# Substitutions in a minibinder against an LTXXQ motif family protein

The target is an LTXXQ motif family protein from Burkholderiaceae.

Target sequence: MKKTLVILACAFAANGVFAQASAPAAAPTPASPAAKHEARIEDRISYLHKQLKITPAQEDQWKTFADAMRDDGETMGQLYEQRIKNASTQSAIDNMQDYANLTQAHADGIKKILAAFQPLYNSFTPEQKKLADDTFRERMGPREHRGAHAKSQK

Starting binder: SLEEEVLEALSEFFDFIEEYAEEYGEDGYLSDADLEEAFEEAYEVQKDNYSPKTMDLLEEFFEFLFHQ

Predicted complex (target, then binder):
Amino acid sequence: MKKTLVILACAFAANGVFAQASAPAAAPTPASPAAKHEARIEDRISYLHKQLKITPAQEDQWKTFADAMRDDGETMGQLYEQRIKNASTQSAIDNMQDYANLTQAHADGIKKILAAFQPLYNSFTPEQKKLADDTFRERMGPREHRGAHAKSQK
Amino acid sequence: SLEEEVLEALSEFFDFIEEYAEEYGEDGYLSDADLEEAFEEAYEVQKDNYSPKTMDLLEEFFEFLFHQ
């Protein structure tokens, strides 16, 4: 906690500049699972920007989509941190409520991402639509294989 | 405590993913299919080191947070 606060204070002092902040400063010690998840979301945003060949004319719509992904990542990470903290002490009712809350937040986040993606997708060339369709088809692979067994087939 | 064990398991999982992405990723990024493979391998390594409850929570984390 104290180490993280010191790092955040340095980042706040660098307000209005890049997070690298002139930086010879050492990278922060990796933080909570939620923070690592948010970092992974940024990596996915960067990957998709490149993969879908986003053009300068599309950058405003891209930002709206990327922000929706960030918001979802932050919300889900925070909810899952609470689930981990509560796991050893929650009643059956509390557990079912937390699971229902996670499920609802996941669905809501997906809907917001879709709403942001739709105008971006409509702006795509046919080549970009094919790239998007191929990319997201891979992401949406057979749900029953993963959801039903909690582990993959060999 | 359970919380501490889950956080440790998640930290180990993220380290595994980073190493997996370095070896098999494209510019350090894993496709969704490769990420599923990475999770499967990490799960097999970690399941003998952590409680069943910890592994259940690790799986939930992966299902909810990596399939957005």

All structures and outcomes here are computed predictions of interface quality, and none has been tested experimentally.

## F14Y, L65M and Q68F

Together, F14Y, L65M and Q68F were predicted to be neutral, and the starting design was kept. The binder shifted on the target. Its terminal Phe68 gave up glutamine's hydrogen bond to target Asp72, reached the nonpolar Met69, Ile110 and Ile113, and made a backbone hydrogen bond to Arg44. Binder Tyr14 traded target Pro33 and His37 for Arg40, while Met65 kept leucine's partners. Gains and losses may have cancelled.

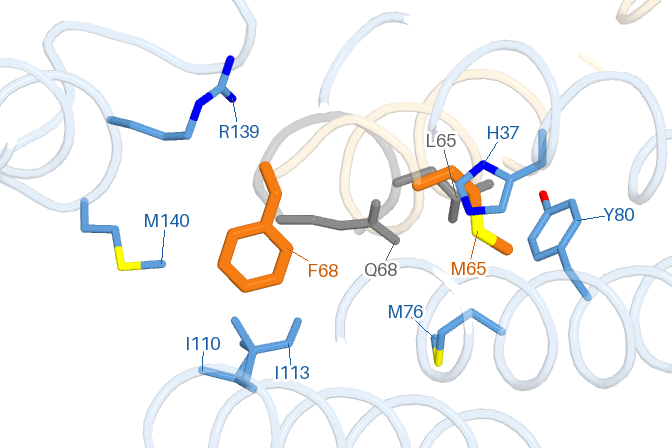
Q68F and L65M near target His37, Met76, Tyr80, Ile110 and Ile113, with old side chains gray, new ones orange and target residues blue. Throughout, dashed lines are the polar contacts of just the one model drawn; the text goes by what most predictions agree on, which may be fewer bonds.

## Q68I

On its own, Q68I was predicted to be beneficial, and it was carried forward. Like phenylalanine, isoleucine exchanged the hydrogen bond to target Asp72 for contact with Met69, Ile110 and Ile113, with its backbone bonded to Arg44. The binder resettled, bringing its Leu57 against target Ile84 and its Phe61 against target His37. Covering a greasy patch was probably worth more than the lost polar contact.

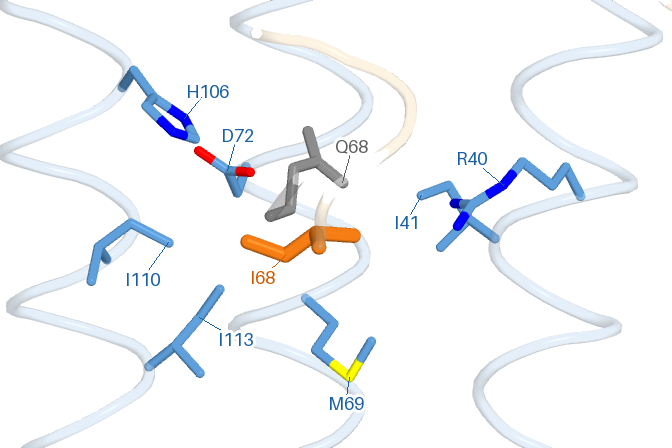
Q68I with target Met69, Asp72, Ile110 and Ile113.

## E36D, L65F and H67S

This candidate, combining E36D, L65F and H67S, was predicted to be strongly deleterious. Binder Asp36 formed a salt bridge with target Arg143, and Ser67 a hydrogen bond with target His106. However, Phe65 lost leucine's backbone hydrogen bond to target His37 and now also touched Gly77, as the binder moved. The ring may have been too bulky there, though no substitution was isolated.

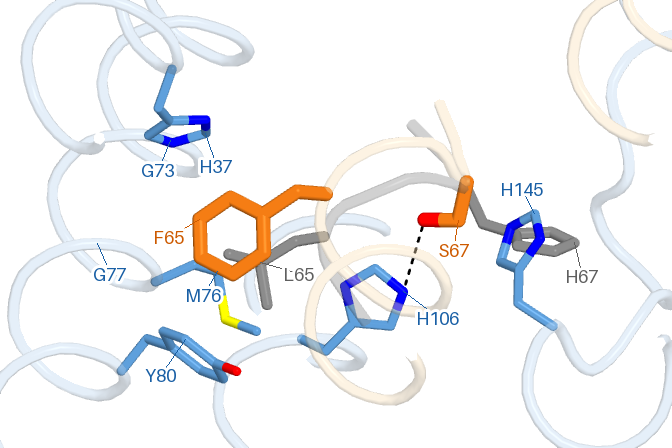
L65F and H67S with target His37, Met76, Gly77, Tyr80 and His106.

## Y29F, F61M and H67L

Y29F, F61M and H67L were also predicted to be strongly deleterious as a set. Binder Phe29 added target Asp43 and Ser46 to its contact with Tyr47, and Leu67 stayed peripheral. Met61 kept target Tyr80 but lost His37. In the altered placement, binder Glu3 and Leu57 left target Ile84, and Leu65 lost its bond to His37. New polar contacts with target Lys36 and Lys50 apparently could not make up for this loosening.

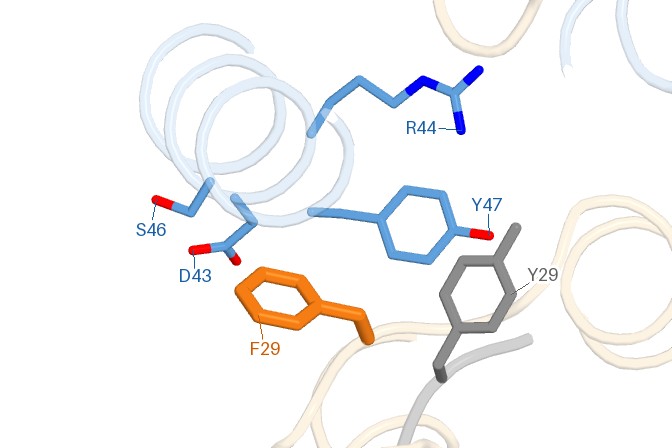
Y29F with target Asp43, Arg44, Ser46 and Tyr47.

## E36D and E60D

Shortening two acidic side chains with E36D and E60D was predicted to be beneficial, giving a new best design so far. Binder Asp60 retained the salt bridge to target Arg83 but no longer touched Tyr99. Asp36 lost glutamate's contact with target Arg143 and found no stable replacement. These contacts did not explain the gain, and neither substitution could be credited alone.

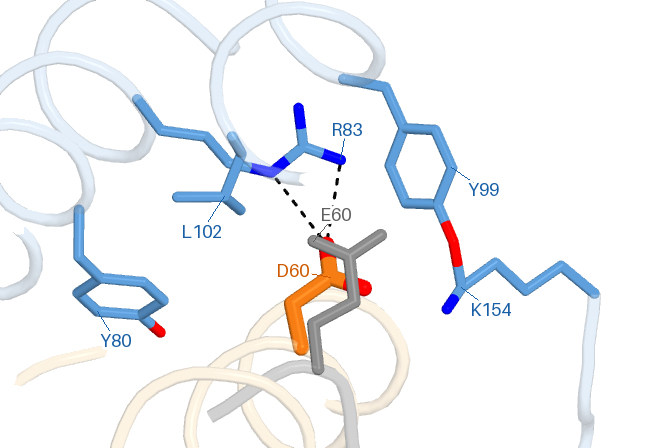
E60D with target Tyr80, Arg83, Tyr99 and Leu102.

## L65H

The single substitution L65H was predicted to be strongly deleterious. Binder His65 still lay against target His37, Met76 and Tyr80, but the backbone hydrogen bond to His37 gave way to a bond with the backbone of Met76, and the binder shifted. Burying a polar imidazole costs favorable interactions with water, so this site probably suited the nonpolar, branched leucine better.

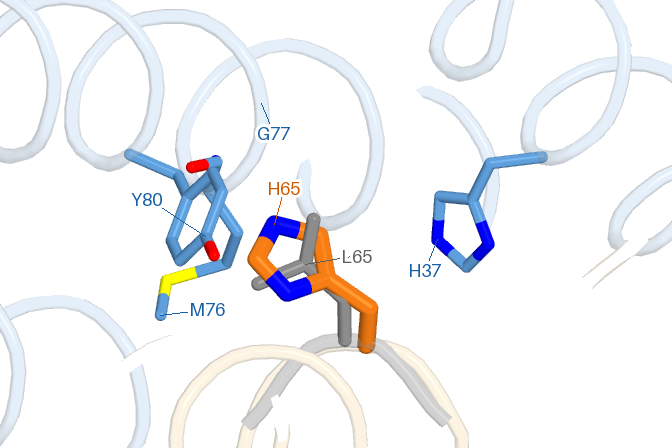
L65H with target His37, Met76, Gly77 and Tyr80.

## E18Q

Removing a charge with E18Q was predicted to be deleterious. Binder Glu18 had formed a salt bridge with target Lys36, whereas glutamine held no lasting contact. Because the two side chains are nearly the same size, the lost charge pairing was the likely cause. A new contact between binder Phe62 and target Arg143 did not compensate.

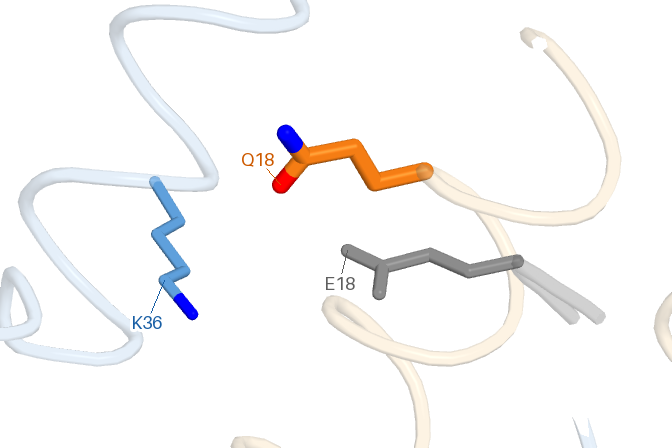
E18Q with target Lys36.

## F14W, D60E and L65H

The prediction for F14W, D60E and L65H together was strongly deleterious. Binder Trp14 traded target Pro33 for Arg40, and Glu60 regained target Tyr99 while still pairing with Arg83. The binder moved, His65 again lacked the backbone bond to target His37, and Phe61 lost that residue too. Since L65H alone had been very costly, this candidate said little about the other two substitutions.

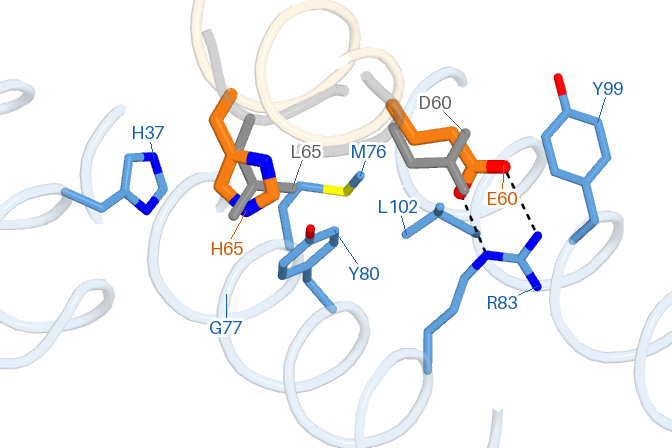
L65H and D60E with target His37, Met76, Tyr80, Arg83 and Tyr99.

## L10I, F14W and D32N

Combining L10I, F14W and D32N was predicted to be deleterious. Binder Ile10 added target Lys36 to its partners, while Trp14 kept Lys36 but lost Pro33 and His37. Asn32 hydrogen-bonded to target Arg40, giving up aspartate's salt bridge with Arg44 and its contacts with Glu138 and Arg139. With the binder repositioned, its Asp15 and Glu18 both stopped pairing with target Lys36, a plausible contribution to the loss.

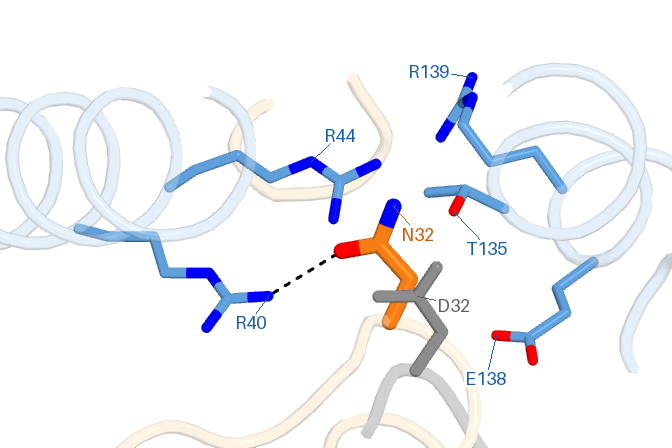
D32N with target Arg40, Arg44, Glu138 and Arg139.

## E3M, L35Y and F66E

A strongly deleterious effect was predicted for E3M, L35Y and F66E. Locally the substitutions looked reasonable: binder Met3 kept target Ile84 and Lys85, Tyr35 leaned on target Arg40, and Glu66 formed salt bridges with target Arg40 and Arg139. Yet position 66 lost its backbone bond to Arg139, binder Leu2 left target Ala87 and Ser88, and binder Leu7 left Ile84. The added charge pairs may have been a poor trade for an aromatic ring and a well-seated first helix.

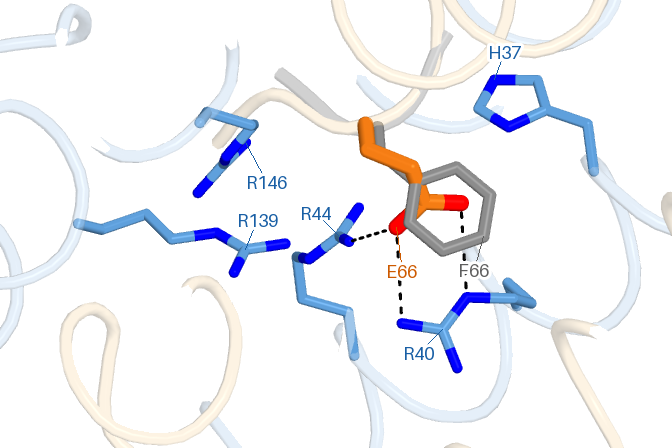
F66E with target His37, Arg40, Arg44 and Arg139.

## F14Y

Tested alone, F14Y was predicted to be deleterious. As in the first candidate, binder Tyr14 touched target Lys36 and Arg40 and left Pro33 and His37. Binder Phe61 and Leu65 each lost an interaction with target His37, and Asp32 lost its salt bridge to target Arg44. The extra hydroxyl probably moved the ring enough to disturb its neighbors.

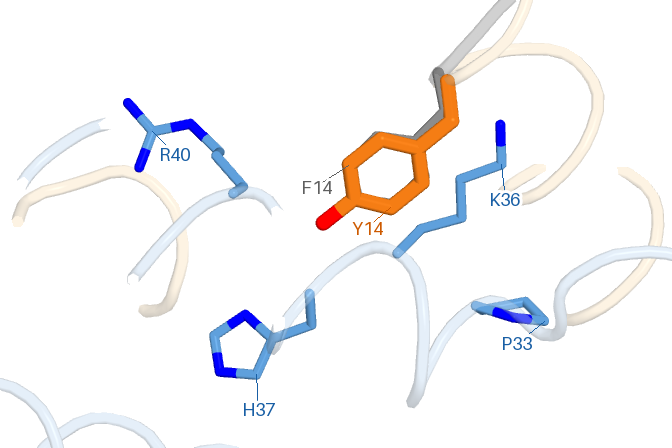
F14Y with target Pro33, Lys36, His37 and Arg40.

## E18D, E40N and F66W

E18D, E40N and F66W were jointly predicted to be deleterious. Binder Asp18 preserved the salt bridge to target Lys36, and position 40 went from grazing the target's tail to no stable contact. Trp66 stayed against target Arg40 but lost the backbone bond to Arg139. As the binder shifted, its Phe14 and Phe61 left target His37, and its Asp15 left Lys36. The larger indole could have been responsible, but it was not tested separately.

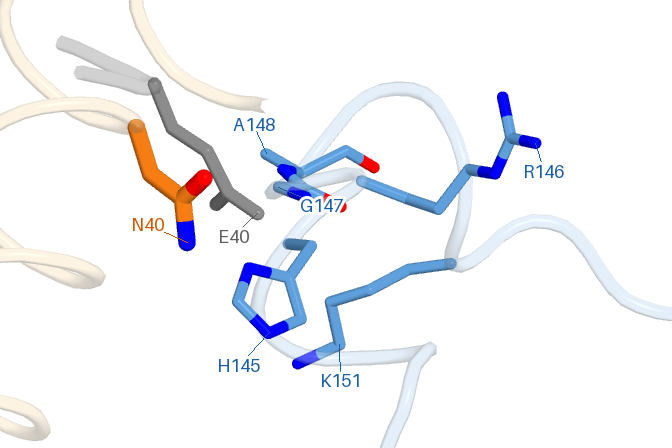
E40N with target His145, Arg146 and Gly147.

## F64Y

Adding a hydroxyl through F64Y was predicted to be neutral, so phenylalanine stayed. Binder Tyr64 kept target Tyr99, Leu102 and His106, exchanged Met76 for Thr103, and hydrogen-bonded to Tyr99. The site seemed to accept either ring, perhaps because the new bond only repaid the cost of taking the hydroxyl out of water.

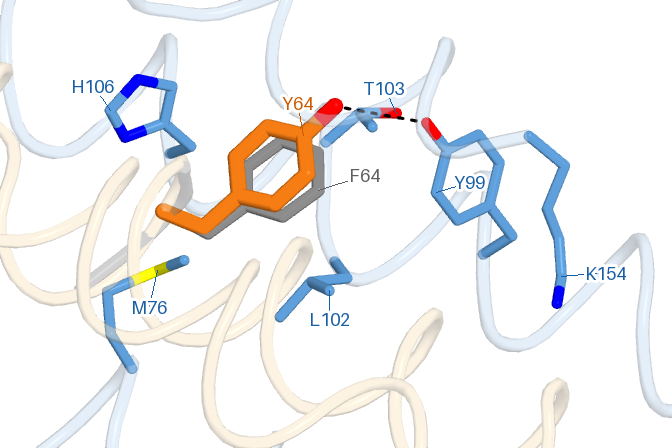
F64Y with target Met76, Tyr99, Leu102, Thr103 and His106.

## F14W and D32N

The pair F14W and D32N was predicted to be neutral and was not adopted. Binder Trp14 again touched only target Lys36. Asn32 lost the salt bridge to target Arg44, but it bonded to Arg40 and no longer put a negative charge beside Glu138. Binder Tyr29 and Leu30 also engaged Arg40. Binder Asp15 lost target Lys36, while Glu18 held on. The earlier, deleterious candidate with this pair differed only by L10I, suggesting that leucine was preferable at position 10 in this background.

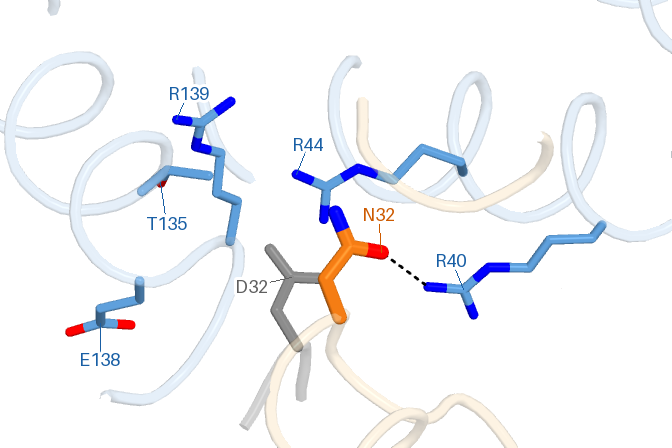
D32N with target Arg40, Arg44, Glu138 and Arg139.

## F14W

By itself, F14W was predicted to be deleterious. Binder Trp14 had the same partners as phenylalanine, target Pro33, Lys36 and His37, but the neighboring Asp15 lost its salt bridge to Lys36. The larger ring thus seemed to cost an interaction without adding one. Comparison with the previous candidate implied that D32N had offset this penalty, even though that bridge was missing in both.

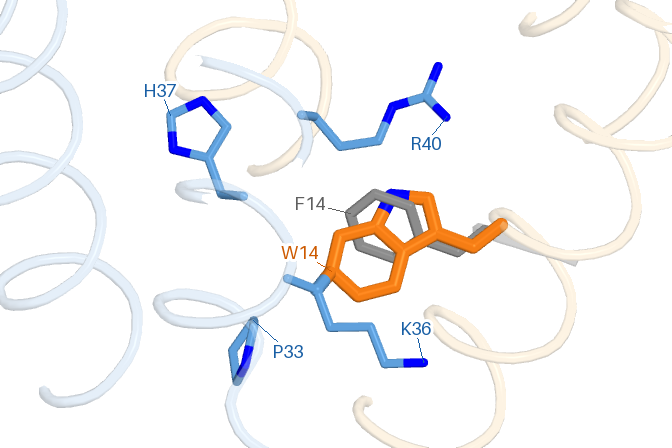
F14W with target Pro33, Lys36, His37 and Arg40.

## E3R, S31Q and E59D

The candidate carrying E3R, S31Q and E59D was predicted to be deleterious. Binder Arg3 kept target Ile84 and Lys85 and added a salt bridge to Glu81. Gln31 hydrogen-bonded to target Tyr47, and Asp59 remained marginal. Binder Phe64 lost target Met76, but so had the neutral Tyr64, so the contacts offered no clear explanation.

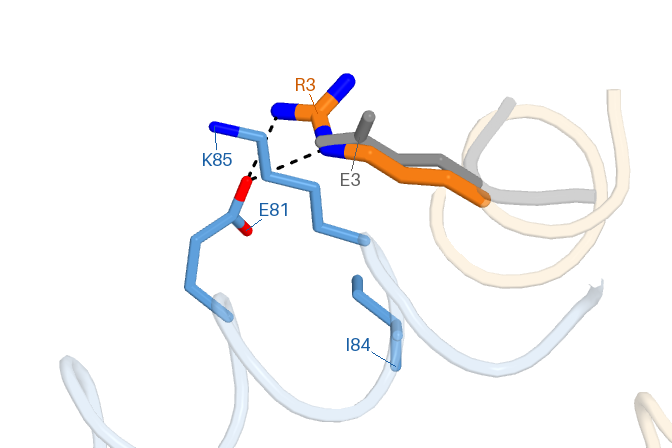
E3R with target Glu81, Ile84 and Lys85.

## S31D and L65H

Pairing S31D with L65H was predicted to be strongly deleterious. Binder Asp31 gained a salt bridge to target Arg139, where serine had only brushed Glu138. His65 behaved as it had alone, bonding to the backbone of target Met76 and losing the bond to His37. The new charge pair did not rescue the design, and histidine was the likely liability.

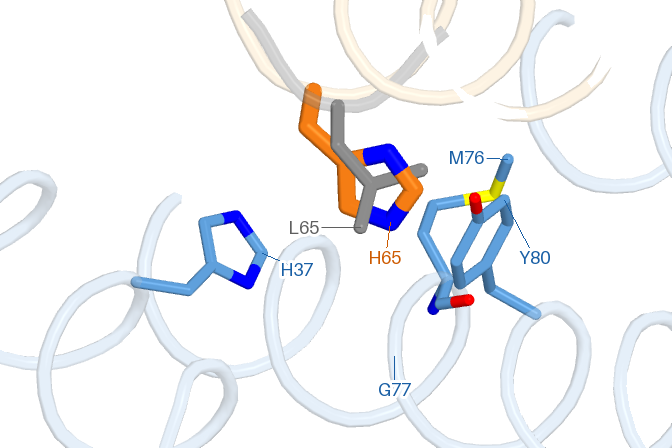
L65H with target His37, Met76, Gly77 and Tyr80.

## F14W, K53R and F61Y

Together, F14W, K53R and F61Y were predicted to be beneficial, and all three were kept. Binder Trp14 now covered target Arg40 as well as Pro33, Lys36 and His37. Arg53, replacing a lysine that only grazed target Ala87, hydrogen-bonded to Asn95 despite the like charge of nearby Arg83. Tyr61 left target His37 but kept Tyr80 and bonded to the backbone of Pro33. Since F14W alone had been deleterious, the gain presumably required one or both of the other substitutions, possibly by helping to accommodate the indole.

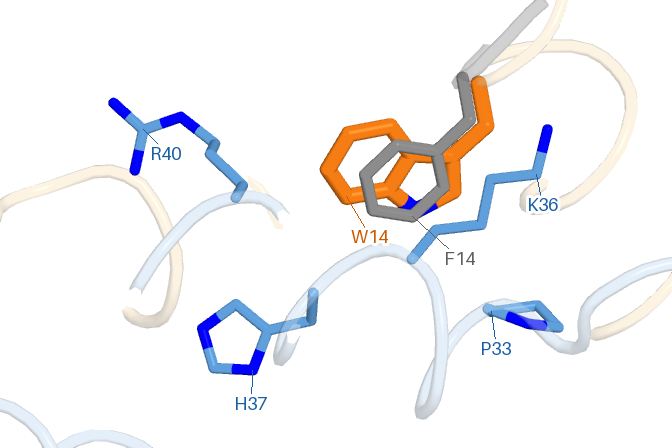
F14W with target Pro33, Lys36, His37 and Arg40.

## The final design

This candidate was the best overall, carrying F14W, E36D, K53R, E60D, F61Y and Q68I. Its interface was modelled with confidence and predicted to be far better than the starting one.

Final binder: SLEEEVLEALSEFWDFIEEYAEEYGEDGYLSDADLDEAFEEAYEVQKDNYSPRTMDLLEDYFEFLFHI

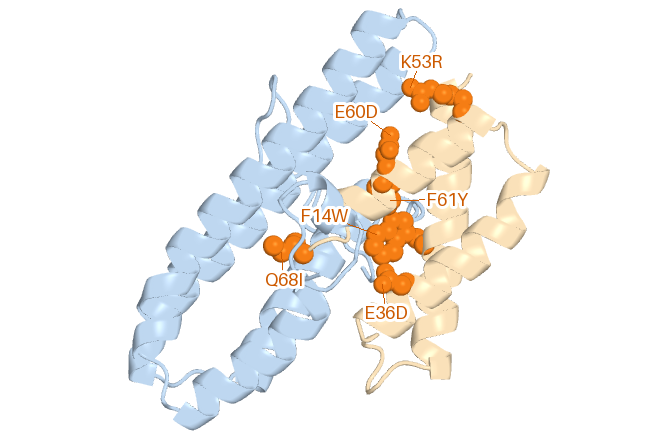
The whole final complex, with the target pale blue, the binder pale orange and the side chains that differ from the start as orange spheres.

## What the predictions favor against this target

The predictions favored a largely nonpolar center built on the binder's C-terminal end. Position 68 suited isoleucine against target Met69 and Ile113, position 65 suited leucine among target His37, Met76 and Tyr80, and position 64 accepted phenylalanine or tyrosine beside target Tyr99, Leu102 and His106. Binder Leu2, Val6, Leu7 and Leu10 extended this surface across target Ala87, Ile84, Tyr80 and Pro33.

Aromatic side chains filled out the center. Binder Phe66 lay against target Arg40, and both replacements appeared in deleterious combinations. At position 14, facing target Pro33 and Lys36, phenylalanine was preferred among single substitutions, and tryptophan was part of an improvement only alongside binder Tyr61 and Arg53.

Around this center, the target's basic residues were matched by acids. The clearest case was binder Glu18 with target Lys36. The final model also paired binder Asp60 with target Arg83, Asp32 with Arg139, Asp36 with Arg143 and Glu3 with Lys85.

The predictions argued against histidine at binder position 65, an uncharged amide at 18, and enlarging the ring at 14 with no other change. Extra salt bridges and hydrogen bonds were no guarantee of improvement, especially when contacts with target His37 or Ile84 were lost along the way.